The target was a bacterial Clp ATPase C-terminal domain-containing protein.

Target sequence: MDDTVLFKPLTLADIKKIVELQLALLRARLADRHITLDLTDAAKEHIAREGYDPVYGARPLKRFLQRAVETPLSRQLISGEVTDHSRVTVEFKKGELLFETKAAKK

Starting minibinder sequence: SPFLKREAEDLAQEIIDLAEKNGPPYIGYRNVAEDALEAIRENRMPDAGYRIILKALRAMLASLQERIAENQ

Folding the sequences together gives this model.
Amino acid sequence: MDDTVLFKPLTLADIKKIVELQLALLRARLADRHITLDLTDAAKEHIAREGYDPVYGARPLKRFLQRAVETPLSRQLISGEVTDHSRVTVEFKKGELLFETKAAKK
Amino acid sequence: SPFLKREAEDLAQEIIDLAEKNGPPYIGYRNVAEDALEAIRENRMPDAGYRIILKALRAMLASLQERIAENQ
Repeated sequence: MDDTVLFKPLTLADIKKIVELQLALLRARLADRHITLDLTDAAKEHIAREGYDPVYGARPLKRFLQRAVETPLSRQLISGEVTDHSRVTVEFKKGELLFETKAAKK
Repeated sequence: SPFLKREAEDLAQEIIDLAEKNGPPYIGYRNVAEDALEAIRENRMPDAGYRIILKALRAMLASLQERIAENQ
């Protein structure tokens, strides 16, 4: 009766792993600036739910991450709100992603 | 390091190949690994960047292998 579980769509847990790889690509580009990028679990879950199509994969997720995380972060780097050696935390509150930045002492 | 870049490329390709071999349920794994491979090839990164990507790719390969085994 229940040996039909051979091929299942990706779960939310799978989608979160896909989000982690996409975030790793972004973090890799920030490594030469010594910027630490942290996302709360709520932020990662929001990204997974909004940006991933469970049938067609990660293409919408990549674009969502570009708009929702990469572009705002780049803007803050240009404005000086985020500097090299900063810790940036991305939170999800009130239906939106919020950026909190602290300069790391080195 | 050309060694770390090549290692990351090889690992991303391994995920792509494994996902394609096992069919449509793994299309999400294939697509994101293709995106990673493109990023690695098109961008120069410090070694710390390649190490970040390698860690994530190893975790993804392990996850994909586990999911394939569960479905056999």

Every structure and every effect on binding described here came from computational prediction, not from measurement.

## Mutant 1: A36G

A36G was predicted to weaken binding, so the starting design remained the template. A36, in the binder's helix 2, had rested against target L25, and with glycine the complex could not be modelled reliably. Losing the methyl group probably removed useful packing, and glycine also tends to destabilize helices.

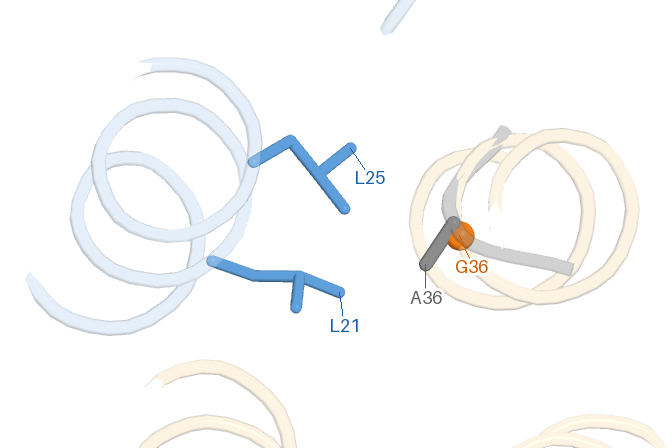
A36G beside target L21 and L25, with the old side chain in gray, the new one in orange and target residues in blue. These views use one predicted model apiece and draw its polar contacts as dashes; the discussion ignores those that don't recur across predictions.

## Mutant 2: S63N

S63N, in helix 3, strengthened predicted binding greatly and became the template. Serine had only leaned on target K17, whereas asparagine kept that contact and added a hydrogen bond to target D14. The longer amide side chain apparently had the reach to donate to the carboxylate.

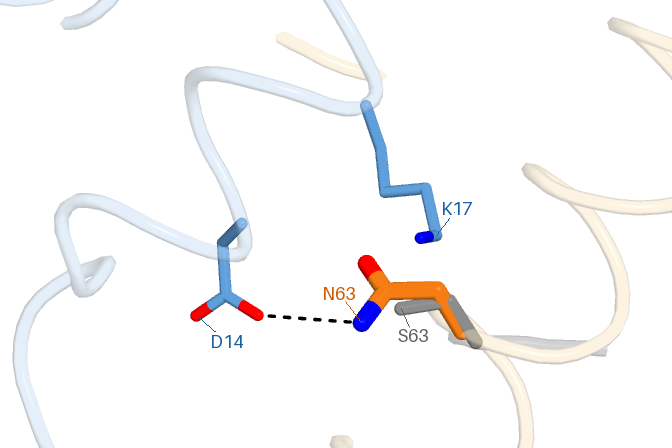
S63N with target D14 and K17.

## Mutant 3: P46S

P46S left predicted binding essentially unchanged and was not kept. The binder's loop proline had packed against target A31 and D32, and serine exchanged this for a hydrogen bond to D32, seemingly an even trade.

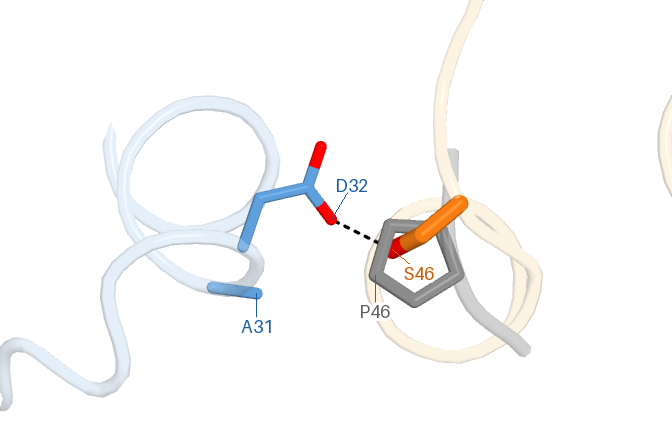
P46S near target A31 and D32.

## Mutant 4: I52E

I52E was predicted to weaken binding sharply and was dropped. Like isoleucine, glutamate at this helix 3 position lay against target A24 and R27, and it even formed a salt bridge with R27. Binder I53 also gained contact with target A24, and binder N71 a hydrogen bond to target K8. However, binder V32 lost target L21 and Q22, and binder D35 lost its hydrogen bond to Q22. The new pairing may have shifted the binder at the expense of helix 2.

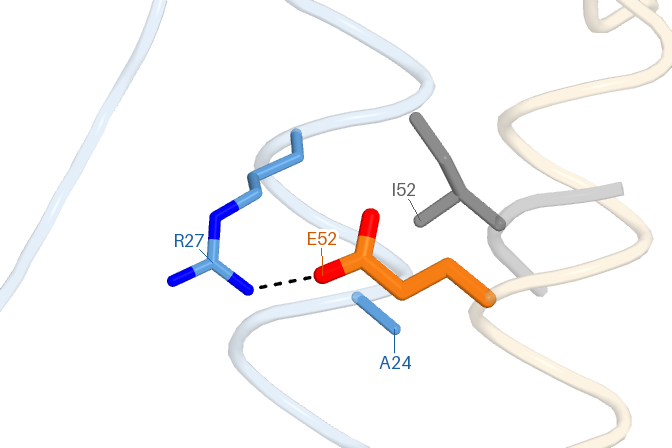
I52E against target A24 and R27.

## Mutant 5: D35Y

With D35Y, predicted binding was much weaker, and the template kept its aspartate. From helix 2, D35 had made a hydrogen bond to target Q22 and a salt bridge to target K62. Tyrosine offered only packing against target L25 and K62, while binder V32 picked up target A58. The extra nonpolar contact apparently could not replace the polar pairings.

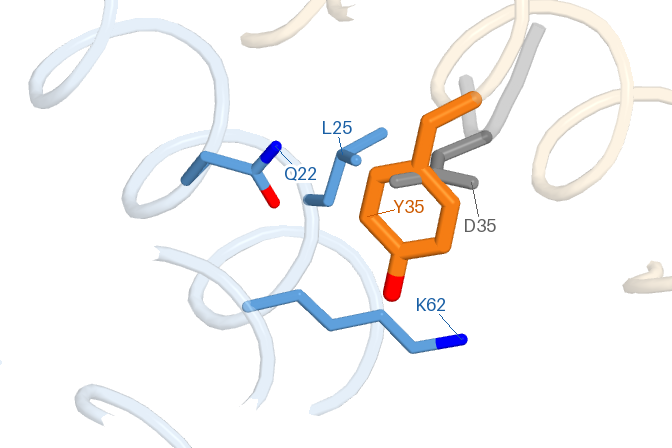
D35Y among target Q22, L25 and K62.

## Mutant 6: R67K

R67K made little difference to predicted binding, so arginine stayed. Both side chains reached from helix 3 to lie against target D14 and form a salt bridge, suggesting that the positive charge mattered more than the group carrying it.

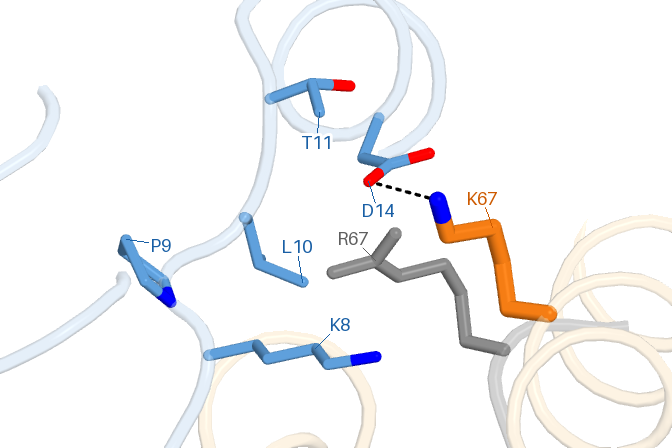
R67K with target D14 and the stretch from K8 to T11.

## Mutant 7: R67E

The charge reversal R67E was predicted to weaken binding severely and was rejected. Arginine had paired with target D14, but the glutamate mutant had no dependable bound arrangement. Replacing an attraction with repulsion between carboxylates was the likely cause.

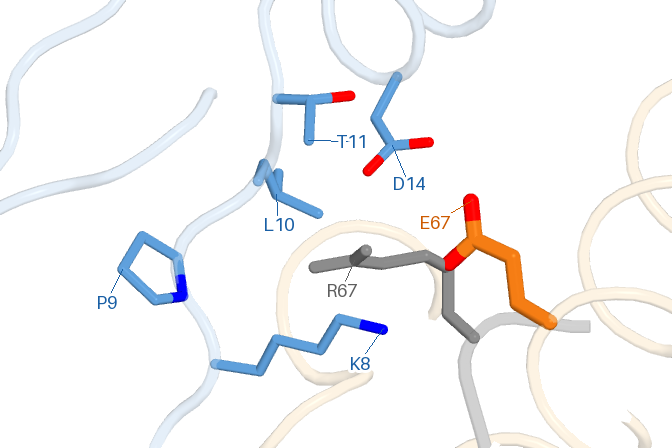
R67E near target K8, L10 and D14.

## Mutant 8: Y29A

Y29A weakened modelled binding greatly and was not carried forward. The tyrosine in helix 2 had covered target L10, and without it the binder's placement became uncertain. Alanine was presumably too short to reach this hydrophobic loop residue.

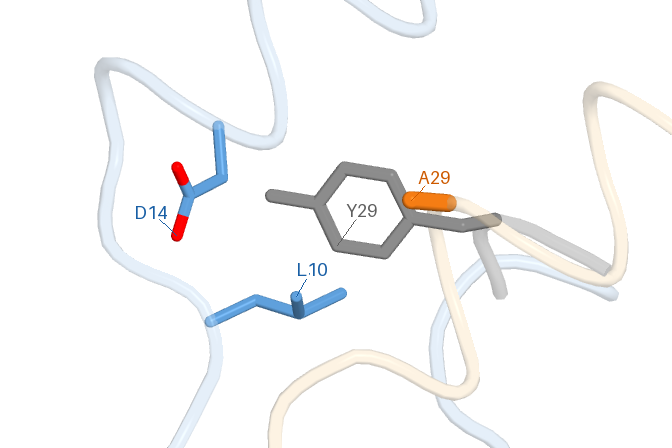
Y29A with target L10 and D14.

## Mutant 9: A56V

For A56V, the prediction was far weaker binding, so alanine was retained. A56 in helix 3 had sat against target L21, and no convincing complex emerged with valine. There may have been room for little more than a methyl group between the helices.

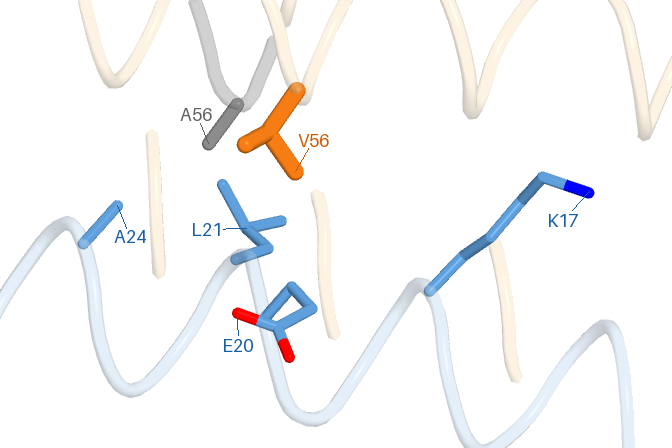
A56V facing target K17, E20, L21 and A24.

## Mutant 10: N63E

N63E was predicted to weaken binding substantially and was discarded. Asparagine had hydrogen-bonded to target D14 and touched target K17, while the mutant could not be placed with confidence. Charged glutamate cannot donate that bond and was probably repelled by D14, despite the nearby lysine.

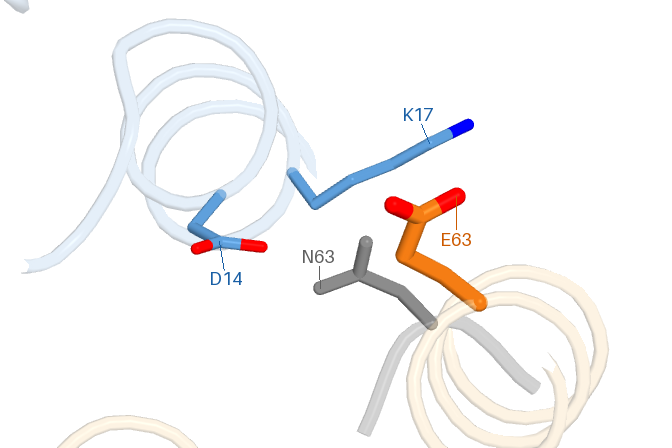
N63E beside target D14 and K17.

## Mutant 11: P46D

P46D made predicted binding much weaker, leaving the template as it was. Aspartate in this loop stayed against target D32 but lost proline's contact with target A31, while binder P24 gained one with target F7. Since serine had also lost A31 without harm, the negative charge next to D32 was the likelier problem.

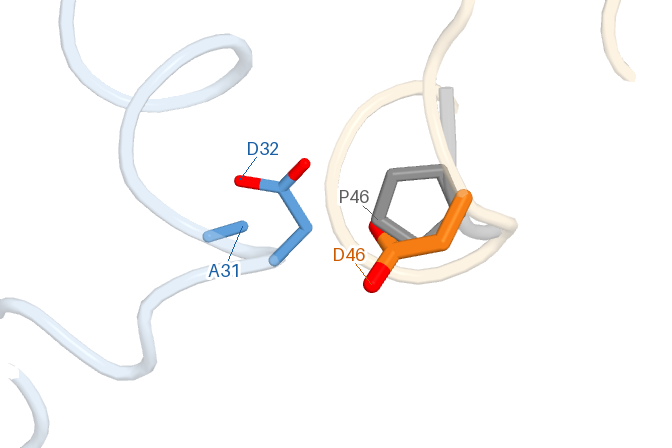
P46D with target A31 and D32.

## Mutant 12: R67H

R67H was expected to weaken binding greatly and was set aside. Histidine gave up the salt bridge to target D14, instead resting on target K8 and hydrogen-bonding to its backbone. Binder D35 also lost its hydrogen bond to target Q22. Shorter and mostly neutral, histidine seemed unable to supply the long cationic reach shared by arginine and lysine.

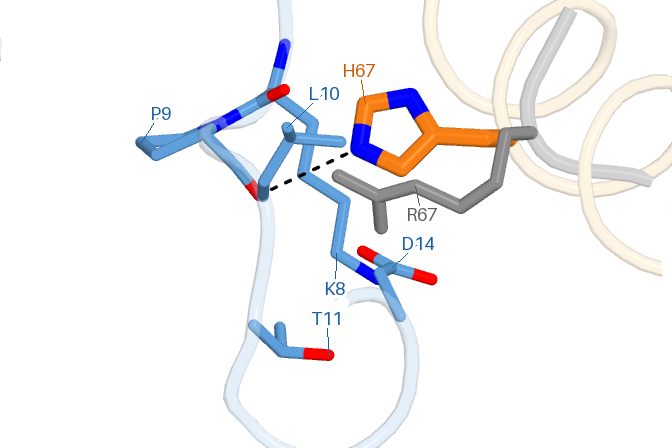
R67H alongside target K8, L10 and D14.

## Mutant 13: M60L

M60L was predicted to strengthen binding and joined S63N in the template. Methionine in helix 3 had packed against target I18 and L21, and leucine kept both while also reaching target K17. Its branched, less flexible side chain may have fitted this patch more snugly, with less freedom to lose on binding.

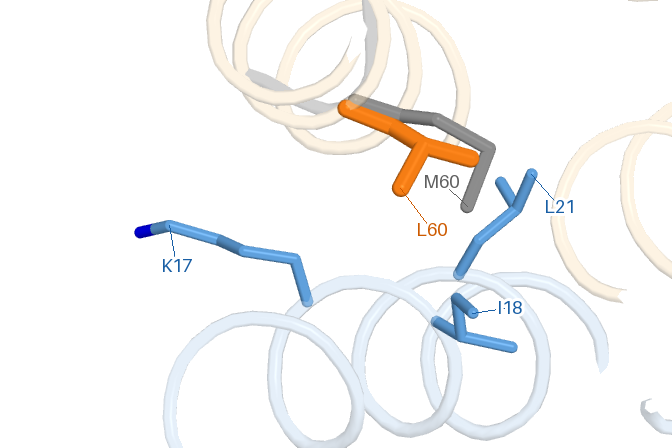
M60L against target K17, I18 and L21.

## Mutant 14: G28Y

Relative to the new template, G28Y weakened predicted binding and was not adopted. Glycine in helix 2 had only grazed target I18, Y52, G57 and A58. Tyrosine packed against target L10, Y52, G57 and A58 and hydrogen-bonded to the G57 backbone. In exchange, binder Y29 lost target I18, and binder N31 lost both its packing with target A58 and its hydrogen bond to that residue's backbone. The ring probably made room by displacing its neighbors.

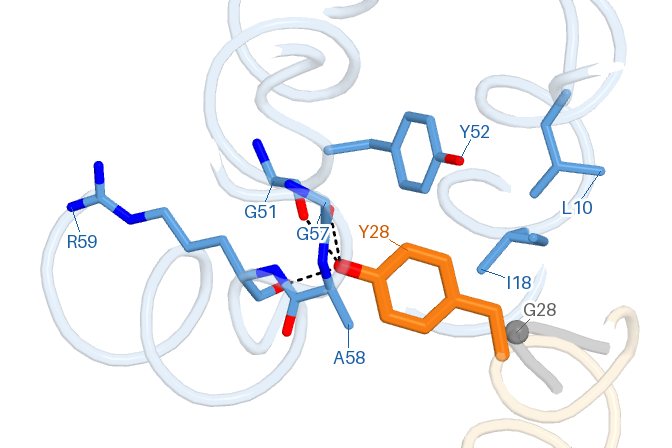
G28Y among target L10, I18, Y52, G57 and A58.

## Mutant 15: M45F

Predicted binding held roughly steady with M45F, and the template kept methionine. This loop residue had just brushed target A28. Phenylalanine settled against target A28 and R29, and binder P46 gained contact with target D32. The contacts alone did not explain why this brought no benefit.

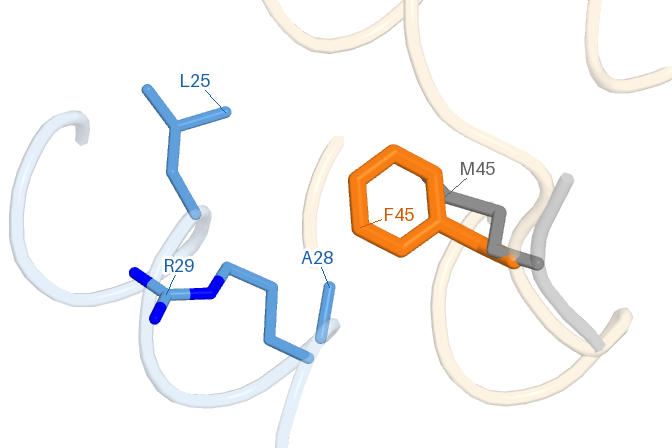
M45F near target L25, A28 and R29.

## Mutant 16: N63A

N63A was predicted to weaken binding sharply, so asparagine stayed. Alanine still touched target K17 but could not hydrogen-bond to target D14. Binder Y29 now packed against and bonded to D14 while losing target I18, and binder N31 lost its hold on target A58. This suggested that the asparagine's bond also helped keep helix 2 seated.

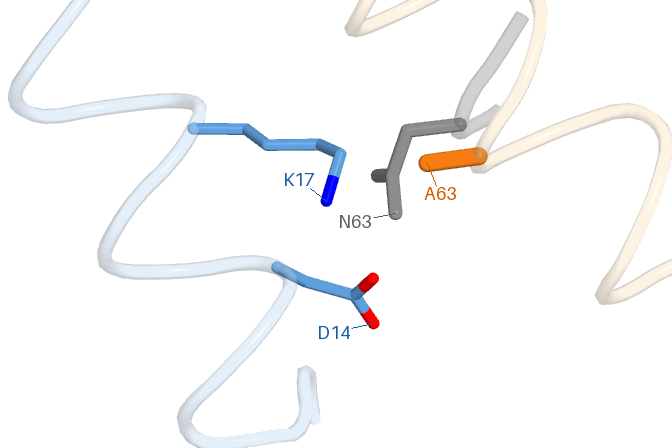
N63A with target D14 and K17.

## Mutant 17: L60F

L60F gave far weaker predicted binding and was rejected. Phenylalanine met target K17, I18 and L21, just as leucine had. Elsewhere, binder Y29 traded packing with target I18 for a hydrogen bond to target D14, binder N31 came away from target A58, and binder P46 gained target D32. The bulky ring plausibly pushed the binder into a poorer orientation.

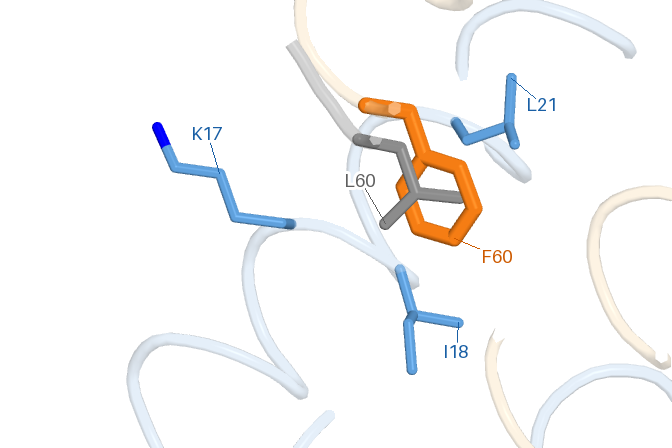
L60F facing target K17, I18 and L21.

## Mutant 18: A56M

The substitution A56M was predicted to weaken binding severely and was not kept. Alanine had fitted against target L21, whereas methionine yielded no trustworthy complex. Methionine is flexible and comfortable in helices, so its failure alongside valine pointed to size as the limit.

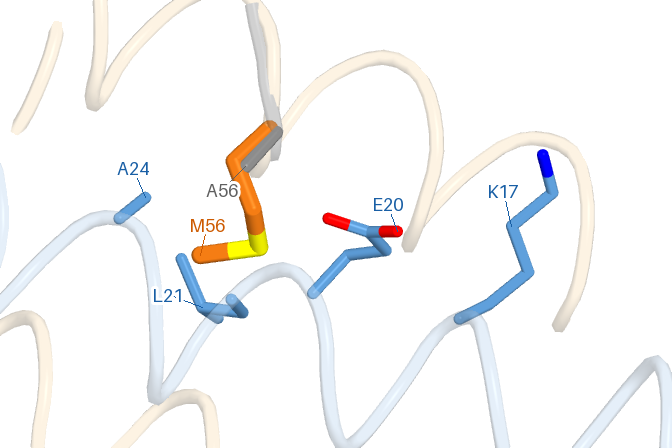
A56M laid onto the template's pose, with target K17, E20, L21 and A24.

## Mutant 19: N63D

N63D weakened predicted binding, and the template was retained. Aspartate preserved the contact with target K17 but put a negative charge near target D14, where asparagine had made a hydrogen bond. The side chains are nearly identical in shape, which implicated the charge and the missing donor. The contacts left it unclear why glutamate had been more damaging.

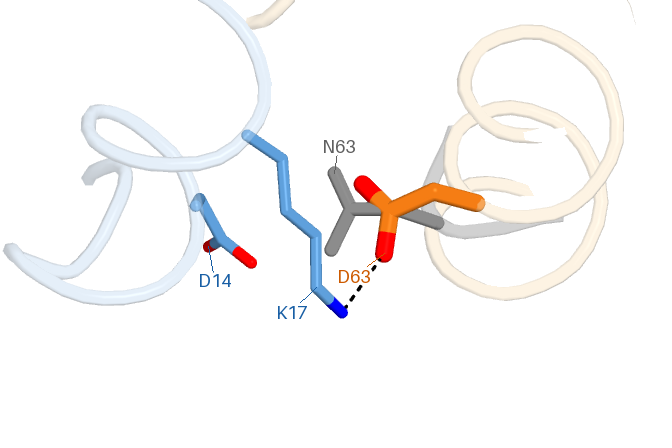
N63D next to target D14 and K17.

## The best design and what the target wants

The best design was S63N+M60L, which had a confidently modelled interface and was predicted to bind far more strongly than the start.

Final sequence: SPFLKREAEDLAQEIIDLAEKNGPPYIGYRNVAEDALEAIRENRMPDAGYRIILKALRALLANLQERIAENQ

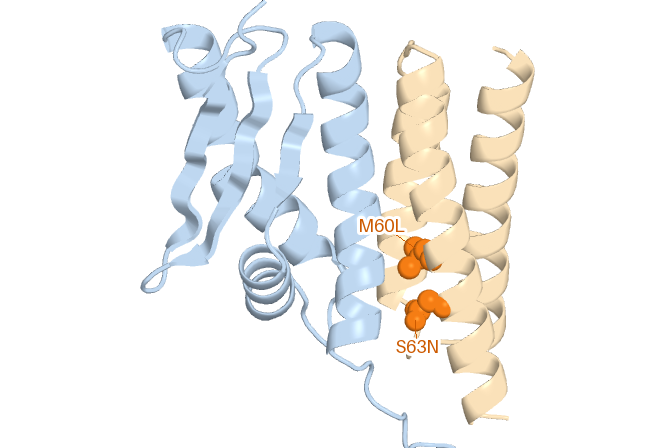
The final complex, with the target in pale blue, the binder in pale orange and the S63N+M60L side chains as orange spheres.

The predictions favored a closely fitted hydrophobic face against target I18, L21 and L25, supplied by binder V32, A36, I53, A56, L57 and L60. Size mattered: leucine did better than methionine or phenylalanine at binder position 60, and alanine did better than glycine at 36 and than valine or methionine at 56. On the flanks, they favored the ring of binder Y29 over target L10 and I18, and the nonpolar binder I52 against target A24 and R27.

Around that core, target D14 was best served by a neutral amide donor at binder position 63 and a long positive side chain, arginine or lysine, at 67. Binder D35 suited target Q22 and K62, and several mutants with weaker predicted binding had lost the hydrogen bond from binder N31 to the target A58 backbone.

The predictions disfavored acidic residues at binder positions 46, 63 and 67, all of which faced target aspartates, and added bulk at 28, 56 and 60. A new salt bridge or aromatic contact did not pay off when existing contacts along the binder's helix 2 were lost with it.